# Mutating a minibinder against a ParE-like toxin

The target was a ParE-like toxin domain-containing protein from Alphaproteobacteria.

Target sequence: MREDSYWTAFDDLPRDIQKLAESNYKLWKEKPSHASLRFKQIHPSKPIFSFRVGLRHRTVGVQTPDENLVWFWIGSFEQYKDTINE

Starting binder: MKNKSKSKGSKKSKKEIEKEKKELSKLFKKKIKKLKKELNEAKKNKNVSKKELRAMRMRLLKVIALYVIMKDVNQDRLEAA

Predicted complex (target, then binder):
Amino acid sequence: MREDSYWTAFDDLPRDIQKLAESNYKLWKEKPSHASLRFKQIHPSKPIFSFRVGLRHRTVGVQTPDENLVWFWIGSFEQYKDTINE
Amino acid sequence: MKNKSKSKGSKKSKKEIEKEKKELSKLFKKKIKKLKKELNEAKKNKNVSKKELRAMRMRLLKVIALYVIMKDVNQDRLEAA
Repeated sequence: MREDSYWTAFDDLPRDIQKLAESNYKLWKEKPSHASLRFKQIHPSKPIFSFRVGLRHRTVGVQTPDENLVWFWIGSFEQYKDTINE
Repeated sequence: MKNKSKSKGSKKSKKEIEKEKKELSKLFKKKIKKLKKELNEAKKNKNVSKKELRAMRMRLLKVIALYVIMKDVNQDRLEAA
């Protein structure tokens, strides 16, 4: 599932990246192991996951105790920099 | 009269990428430390509900996630440079 914070970040993306993000989210739901996604846990112990959207963008999420993934952010280095400086 | 150009500073060296990585790491580490301290204090306060503690844990987890992604993305930038 995708939180409001994901959609706020999504709205700032270029249109072509928005389309790719939707395509890759649908692919992740159907086949999370698909090689183009590089879906993985990105922290050794914490339930933090990502998959790729194109070369420079990542969709980032956390897994809840009921094992559902909650995608809370999407972006590239440029948007991520702006997020932390708030 | 001031004239701003779009071509200024578009390509970054490995040194500049390392400097940006270092500065961002400092900001993330400071924010994570602050949130951990706030969470630990809230655990001791019996007026803080379980719902509030879950929200604080989630916020901390999300900031850690962004820190991890920042490191991963900057490593890719260094290898491409």

All structures and binding changes here were predicted by computer, and none was measured.

## Asn3Phe

The predicted binding outcome for Asn3Phe, compared with the starting design, was a wash. Position 3 sat in a binder loop, where neither asparagine nor phenylalanine made lasting contact with the target. The starting design remained the running best.

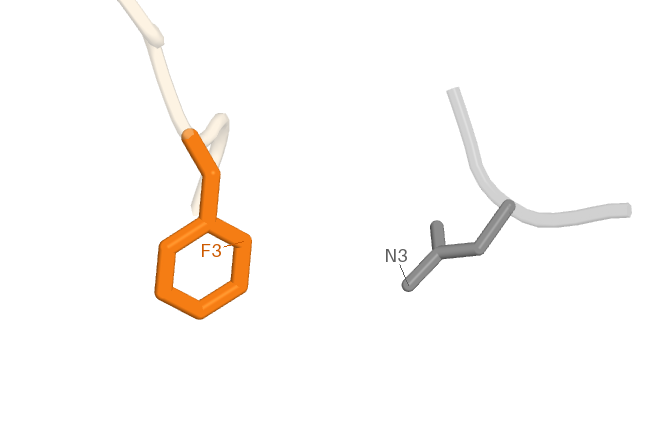
Asn3Phe with the old binder overlaid on the new pose, old side chain gray and new orange; target residues, blue in close-ups, are too distant to appear. The close-ups each come from a single predicted structure, whose polar contacts are dashed; some don't hold up in repeat predictions, and the text doesn't count them.

## Leu24Ile/Phe28Tyr/Ile64Glu

With Leu24Ile/Phe28Tyr/Ile64Glu, affinity was expected to increase. In the binder's helix 2, residue 24 kept the target's Phe77 and Tyr80 and traded Lys81 for Ile84, while Tyr28 lay against Tyr80 and Ile84 as phenylalanine had. In helix 3, Glu64 kept isoleucine's contact with the target's Lys46 and added a salt bridge, a natural pairing for a lysine. The binder's Leu66 also gained a backbone hydrogen bond to Tyr80.

No single mutation could take the credit, and all three entered the running best.

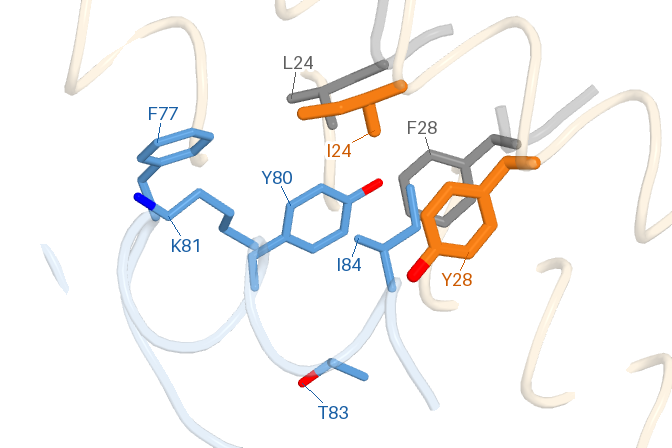
Leu24Ile and Phe28Tyr beside the target's Phe77, Tyr80, Lys81, Thr83 and Ile84.

## Arg77Lys

The binder with Arg77Lys was predicted to underperform the running best. Arg77, in helix 3, had rested against the target's Phe77, and lysine lost that contact. The charge was unchanged, so arginine's reach and flat guanidinium group, which suits aromatic rings, probably made the difference.

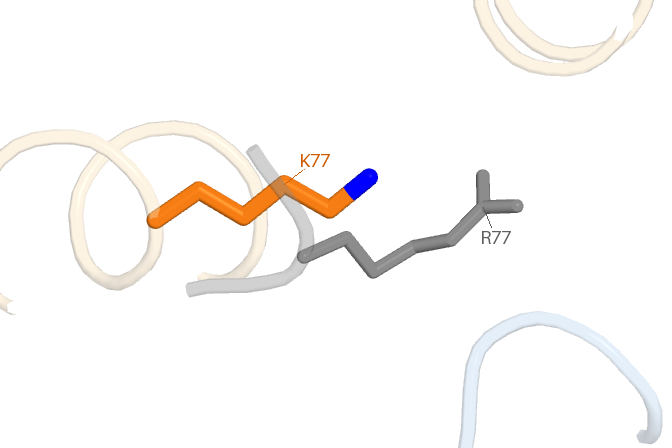
Arg77Lys with the old binder overlaid on the new pose and no target residue near enough to draw.

## Leu61Met

For Leu61Met, the computed outcome against the running best was a loss. Leucine in helix 3 had nestled against the target's Lys46, Ile48 and Val62. Methionine kept Val62 and reached Pro47 but let go of Lys46 and Ile48, suggesting that a branched side chain filled this patch better than a flexible, linear one.

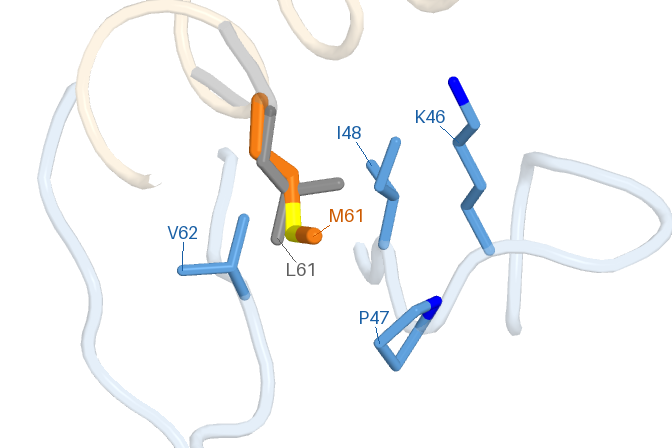
Leu61Met with the target's Lys46, Pro47, Ile48 and Val62.

## Ile24Val

After Ile24Val, predicted affinity decreased. The shorter valine touched the target's Tyr80 and Lys81 but no longer Phe77 or Ile84. Other helix 2 residues picked up those two partners, though apparently not well enough to replace isoleucine's extra carbon. Ile24 stayed.

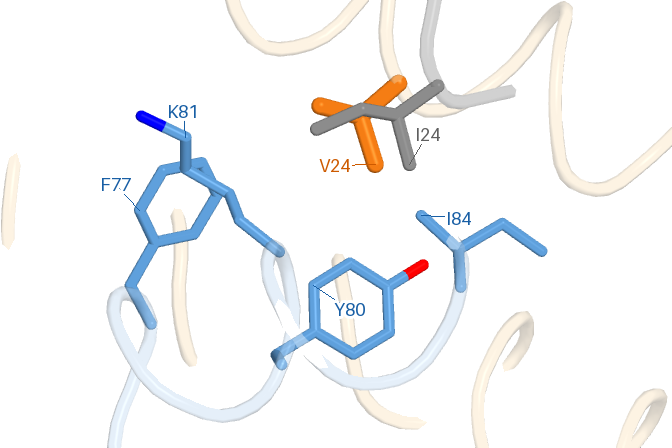
Ile24Val among the target's Phe77, Tyr80, Lys81 and Ile84.

## Leu66Pro

The Leu66Pro mutant fell far behind the running best in predicted binding. Leucine had lain against the target's Phe72, Trp73 and Thr83, with its backbone hydrogen-bonded to Tyr80. With proline, the binder could not be placed reliably at all. Proline lacks both leucine's reach and the amide hydrogen a helix needs, so it may have disrupted helix 3 as well as the contact.

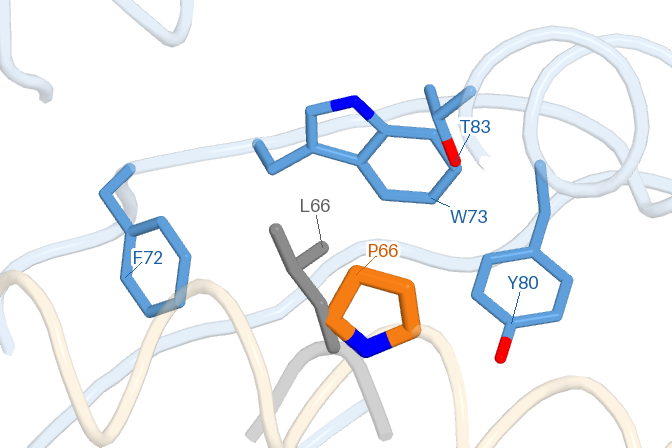
Leu66Pro with the target's Phe72, Trp73, Tyr80 and Thr83.

## Ile24Leu/Tyr28Phe/Asp72Glu

The modelled result of Ile24Leu/Tyr28Phe/Asp72Glu was a loss relative to the running best. Asp72, in helix 3, had only grazed the target's Arg58, whereas the longer glutamate formed salt bridges with Lys40 and Arg58. However, both restored helix 2 residues lost touch with the target's Tyr80, as did the backbone hydrogen bond from the binder's Leu66. The poorer fit around Tyr80 may have outweighed the new charge pairs, but the mutations' separate effects were unresolved.

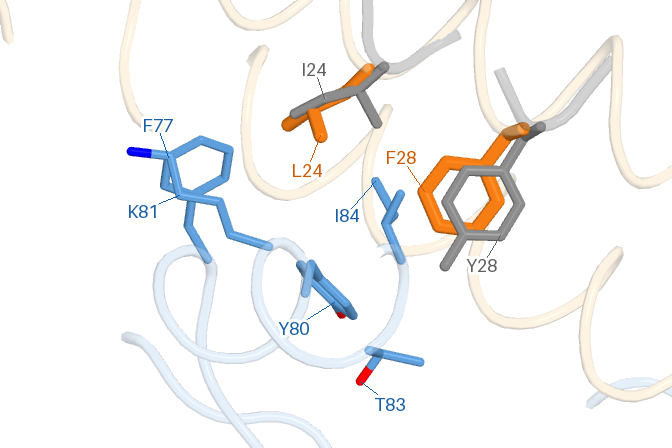
Ile24Leu and Tyr28Phe near the target's Phe77, Tyr80, Lys81, Thr83 and Ile84.

## Met70Gly

With Met70Gly, affinity was predicted to rise. Methionine in helix 3 had leaned on the target's Tyr80, which glycine hardly reached. Meanwhile, the binder's Ile69 gained contact with Trp73 and its Val73 with Arg58, although helix 2 gave up some contact with Ile84.

Glycine usually destabilizes helices, but here the missing bulk may have let neighboring residues settle closer to the target. This mutant became the running best.

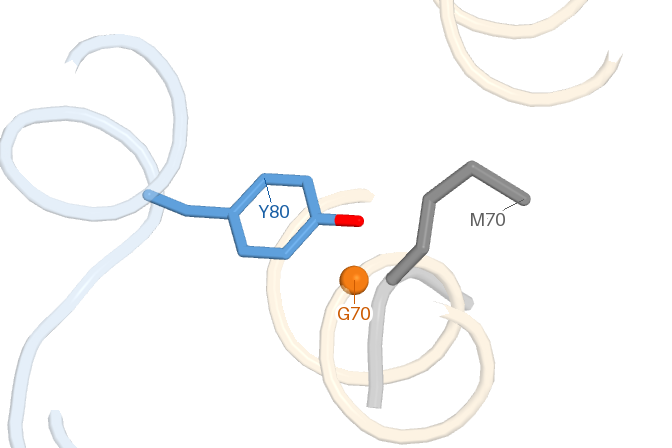
Met70Gly next to the target's Tyr80.

## Asp76Lys

The binder carrying Asp76Lys was expected to bind less well than the running best. Aspartate in helix 3 had formed a salt bridge with the target's Arg58. Lysine put a positive charge by that arginine and scarcely touched it, and the binder's Asp72 and Val73 lost contact with it too. This basic patch appeared to favor an acidic partner.

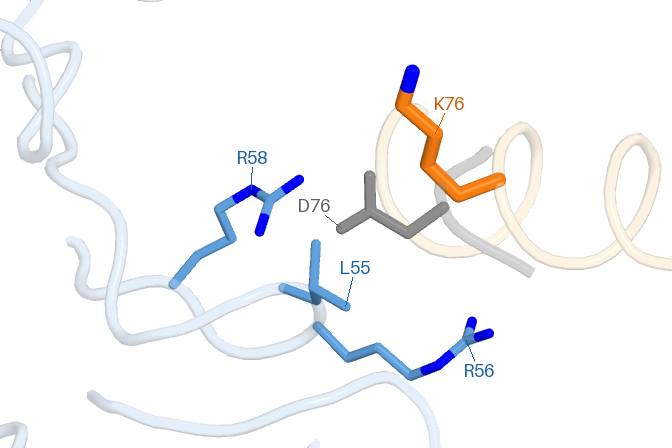
Asp76Lys with the target's Leu55, Arg56 and Arg58.

## Glu20Arg/Asp72Ala/Asp76Lys

For Glu20Arg/Asp72Ala/Asp76Lys, the predicted outcome was a large loss against the running best. Both binder aspartates had been paired with the target's Arg58, and neither replacement held any target contact. Nor did Arg20 in helix 2, where glutamate had just brushed the target's Phe77. The drop exceeded that of Asp76Lys alone, plausibly because Arg58 had now lost both acidic partners, though Glu20Arg may have contributed.

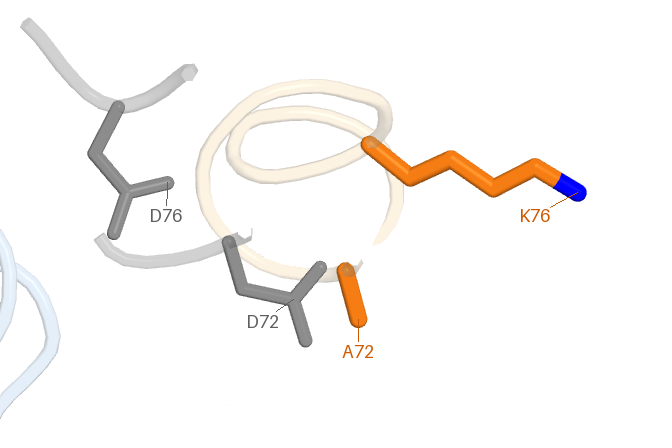
Asp76Lys and Asp72Ala with the old binder overlaid on the new pose and no target residue in drawing range.

## Ile69Gly

With Ile69Gly, computed affinity dropped sharply. Isoleucine had reached from helix 3 to the target's Ile42, Arg58, Val60, Trp73 and Tyr80, and without it no dependable binding pose emerged. Glycine had helped one position along, but here it probably emptied the hydrophobic center of the interface.

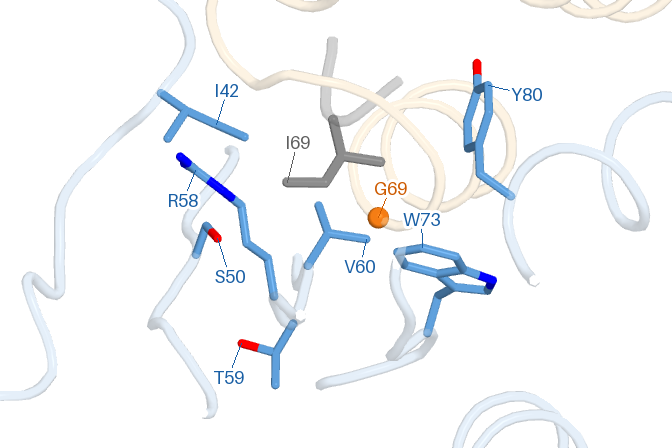
Ile69Gly overlaid on the earlier design's pose, among target residues including Ile42, Arg58, Val60, Trp73 and Tyr80.

## Leu61Lys/Ile69Leu/Asp76Pro

The binder with Leu61Lys/Ile69Leu/Asp76Pro trailed the running best in the prediction. Lys61 left the patch formed by the target's Lys46, Pro47, Ile48 and Val62. Leu69 kept Ile42, Val60 and Trp73 but missed Arg58 and Tyr80, and Pro76 gave up the salt bridge to Arg58. Each mutation shed contacts, so none could be singled out.

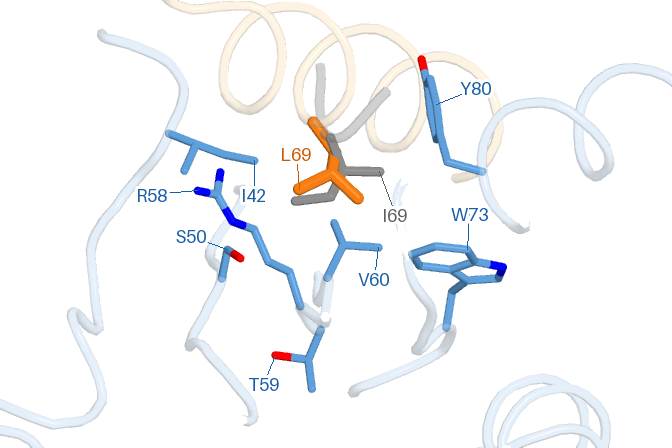
Ile69Leu surrounded by target residues including Ile42, Arg58, Val60, Trp73 and Tyr80.

## Gly70Phe

Measured against the running best only in the model, Gly70Phe came out as a loss in binding. The new ring met the target's Tyr80, but the binder's Ile69 lost both Trp73 and Tyr80. As with methionine, a large side chain at 70 seemed to gain its own contact at its neighbor's expense.

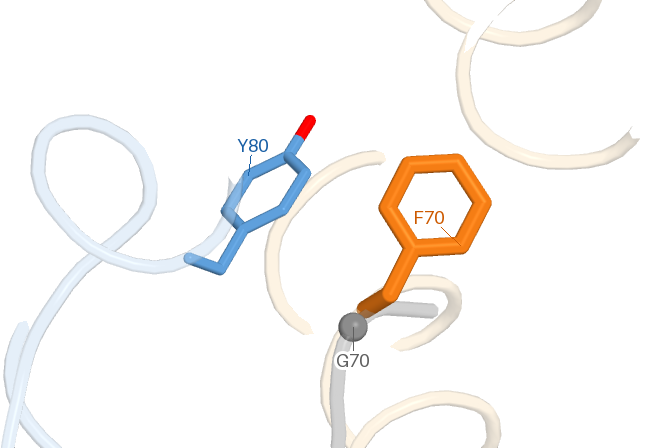
Gly70Phe beside the target's Tyr80.

## Glu64Asp/Gly70Phe

With Glu64Asp/Gly70Phe, affinity was expected to decline. Aspartate kept the salt bridge to the target's Lys46 but lost the longer glutamate's snug contact with it. Phe70 touched the target's Phe77 and Tyr80, while the binder's Ile69 again lost Trp73. Since Gly70Phe was unfavorable alone, the effect of Glu64Asp remained unclear.

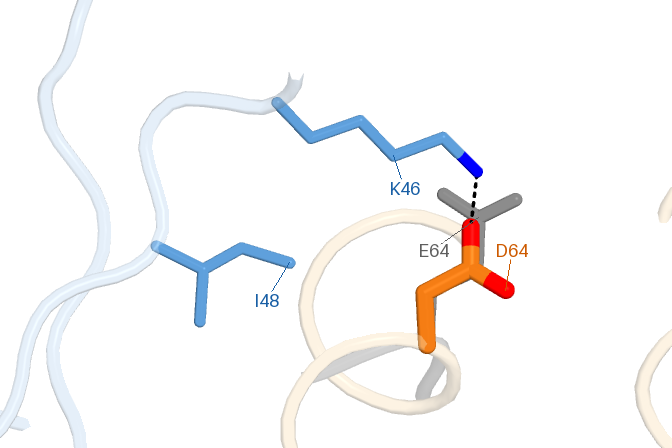
Glu64Asp with the target's Lys46 and Ile48.

## Ala65Val

The Ala65Val mutant was predicted to bind far more weakly than the running best. Alanine in helix 3 had fitted against the target's Ile48 and Phe72. Valine met Ile48 and Val60 instead, the binder shifted, and its Leu61 lost Pro47 and Val62. The space probably had room for little more than a methyl group.

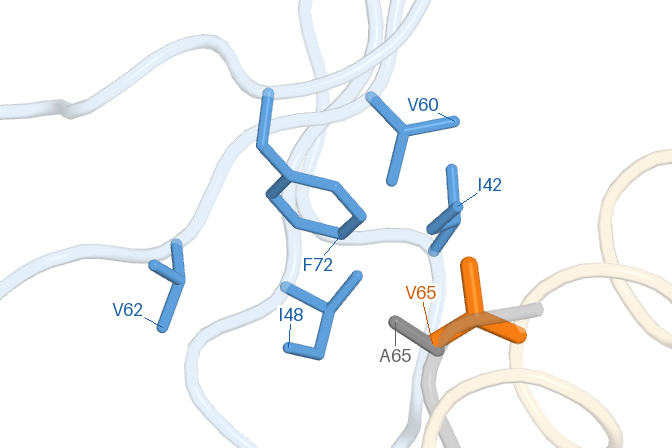
Ala65Val among the target's Ile42, Ile48, Val60, Val62 and Phe72.

## Val68Ala

The computed binding outcome for Val68Ala, compared with the running best, was a gain. Both side chains touched the target's Ile42, so valine's extra bulk seemed unnecessary, and alanine generally suits a helix better. Elsewhere, the binder's Tyr28 gained a hydrogen bond to Thr83, while its Ile69 lost Trp73 and its Asp72 lost the salt bridge to Arg58. These mixed changes did not clearly explain the gain. Ala68 joined the running best.

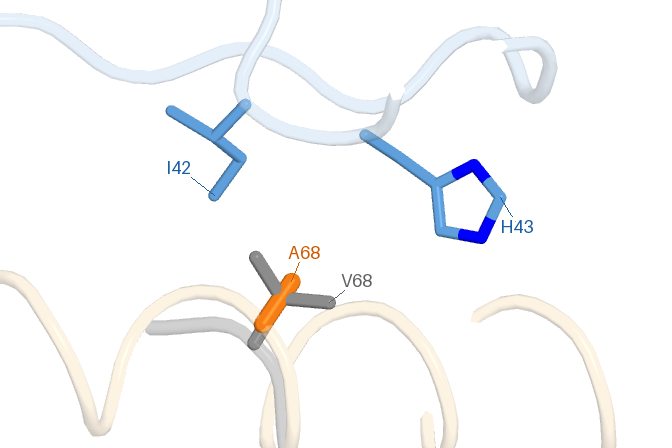
Val68Ala beside the target's Ile42 and His43.

## Asn3Phe/Asn74Thr

With Asn3Phe/Asn74Thr, predicted affinity increased. Asn74 in helix 3 had only skimmed the target's Phe77, whereas threonine, which carries a methyl group, sat against the ring. The binder's Ile17 also reached Phe77 as Ile24 left it, and its Glu20 formed a salt bridge with Lys81.

Phe3 again stayed clear of the target and had been neutral in the starting design, making Thr74 the likelier cause, although it was never tried alone. Both mutations were kept.

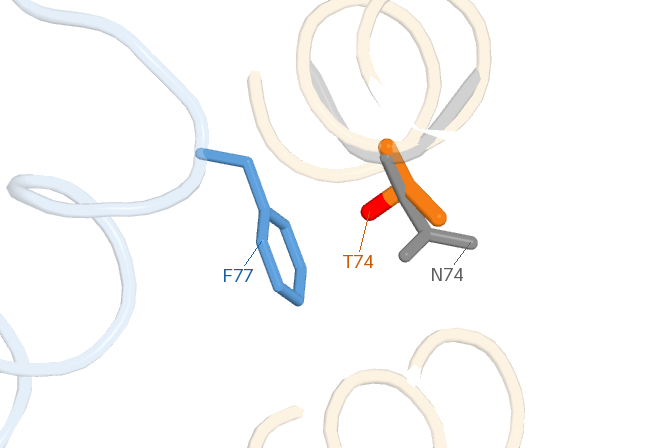
Asn74Thr next to the target's Phe77.

## What this target wants from a binder

The best design overall carried Asn3Phe/Leu24Ile/Phe28Tyr/Ile64Glu/Val68Ala/Met70Gly/Asn74Thr. It had a confidently modelled interface and was predicted to bind far better than the start.

Final binder: MKFKSKSKGSKKSKKEIEKEKKEISKLYKKKIKKLKKELNEAKKNKNVSKKELRAMRMRLLKVEALYAIGKDVTQDRLEAA

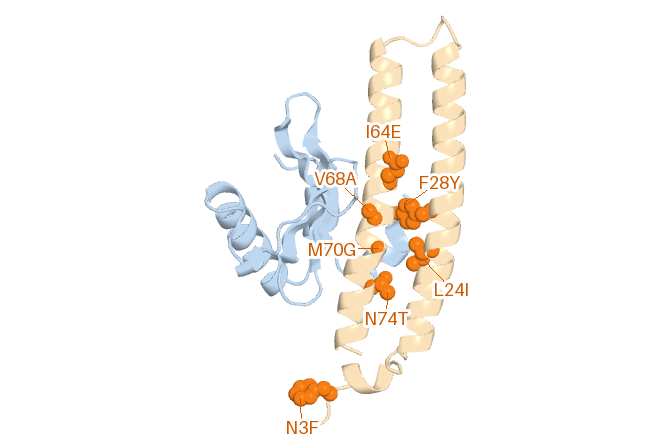
The final complex, with the target pale blue, the binder pale orange and side chains that differ from the start as orange spheres.

The predictions favored a hydrophobic core on the binder's helix 3: Leu61 against the target's Ile48 and Val62, Leu66 against Phe72 and Trp73, and Ile69 between Ile42, Val60, Trp73 and Tyr80. Around these, they favored small residues, with alanine at 65 and 68 and glycine at 70.

Acidic residues suited the target's basic patches. The binder's Asp76 paired with Arg52 and Arg58, with the clearest support from single mutations, while its Asp72 paired with Lys40 and its Glu64 with Lys46. The target's Phe77 was best served by the binder's Arg77 and probably Thr74. From helix 2, Ile24 and Tyr28 covered the target's Tyr80, with isoleucine preferred over valine.

The changes most strongly disfavored in the predictions were proline at 66, glycine at 69, valine at 65 and a combination that removed both acids at 72 and 76. Large side chains at 70, methionine at 61 and lysine at 76 or 77 also looked best avoided.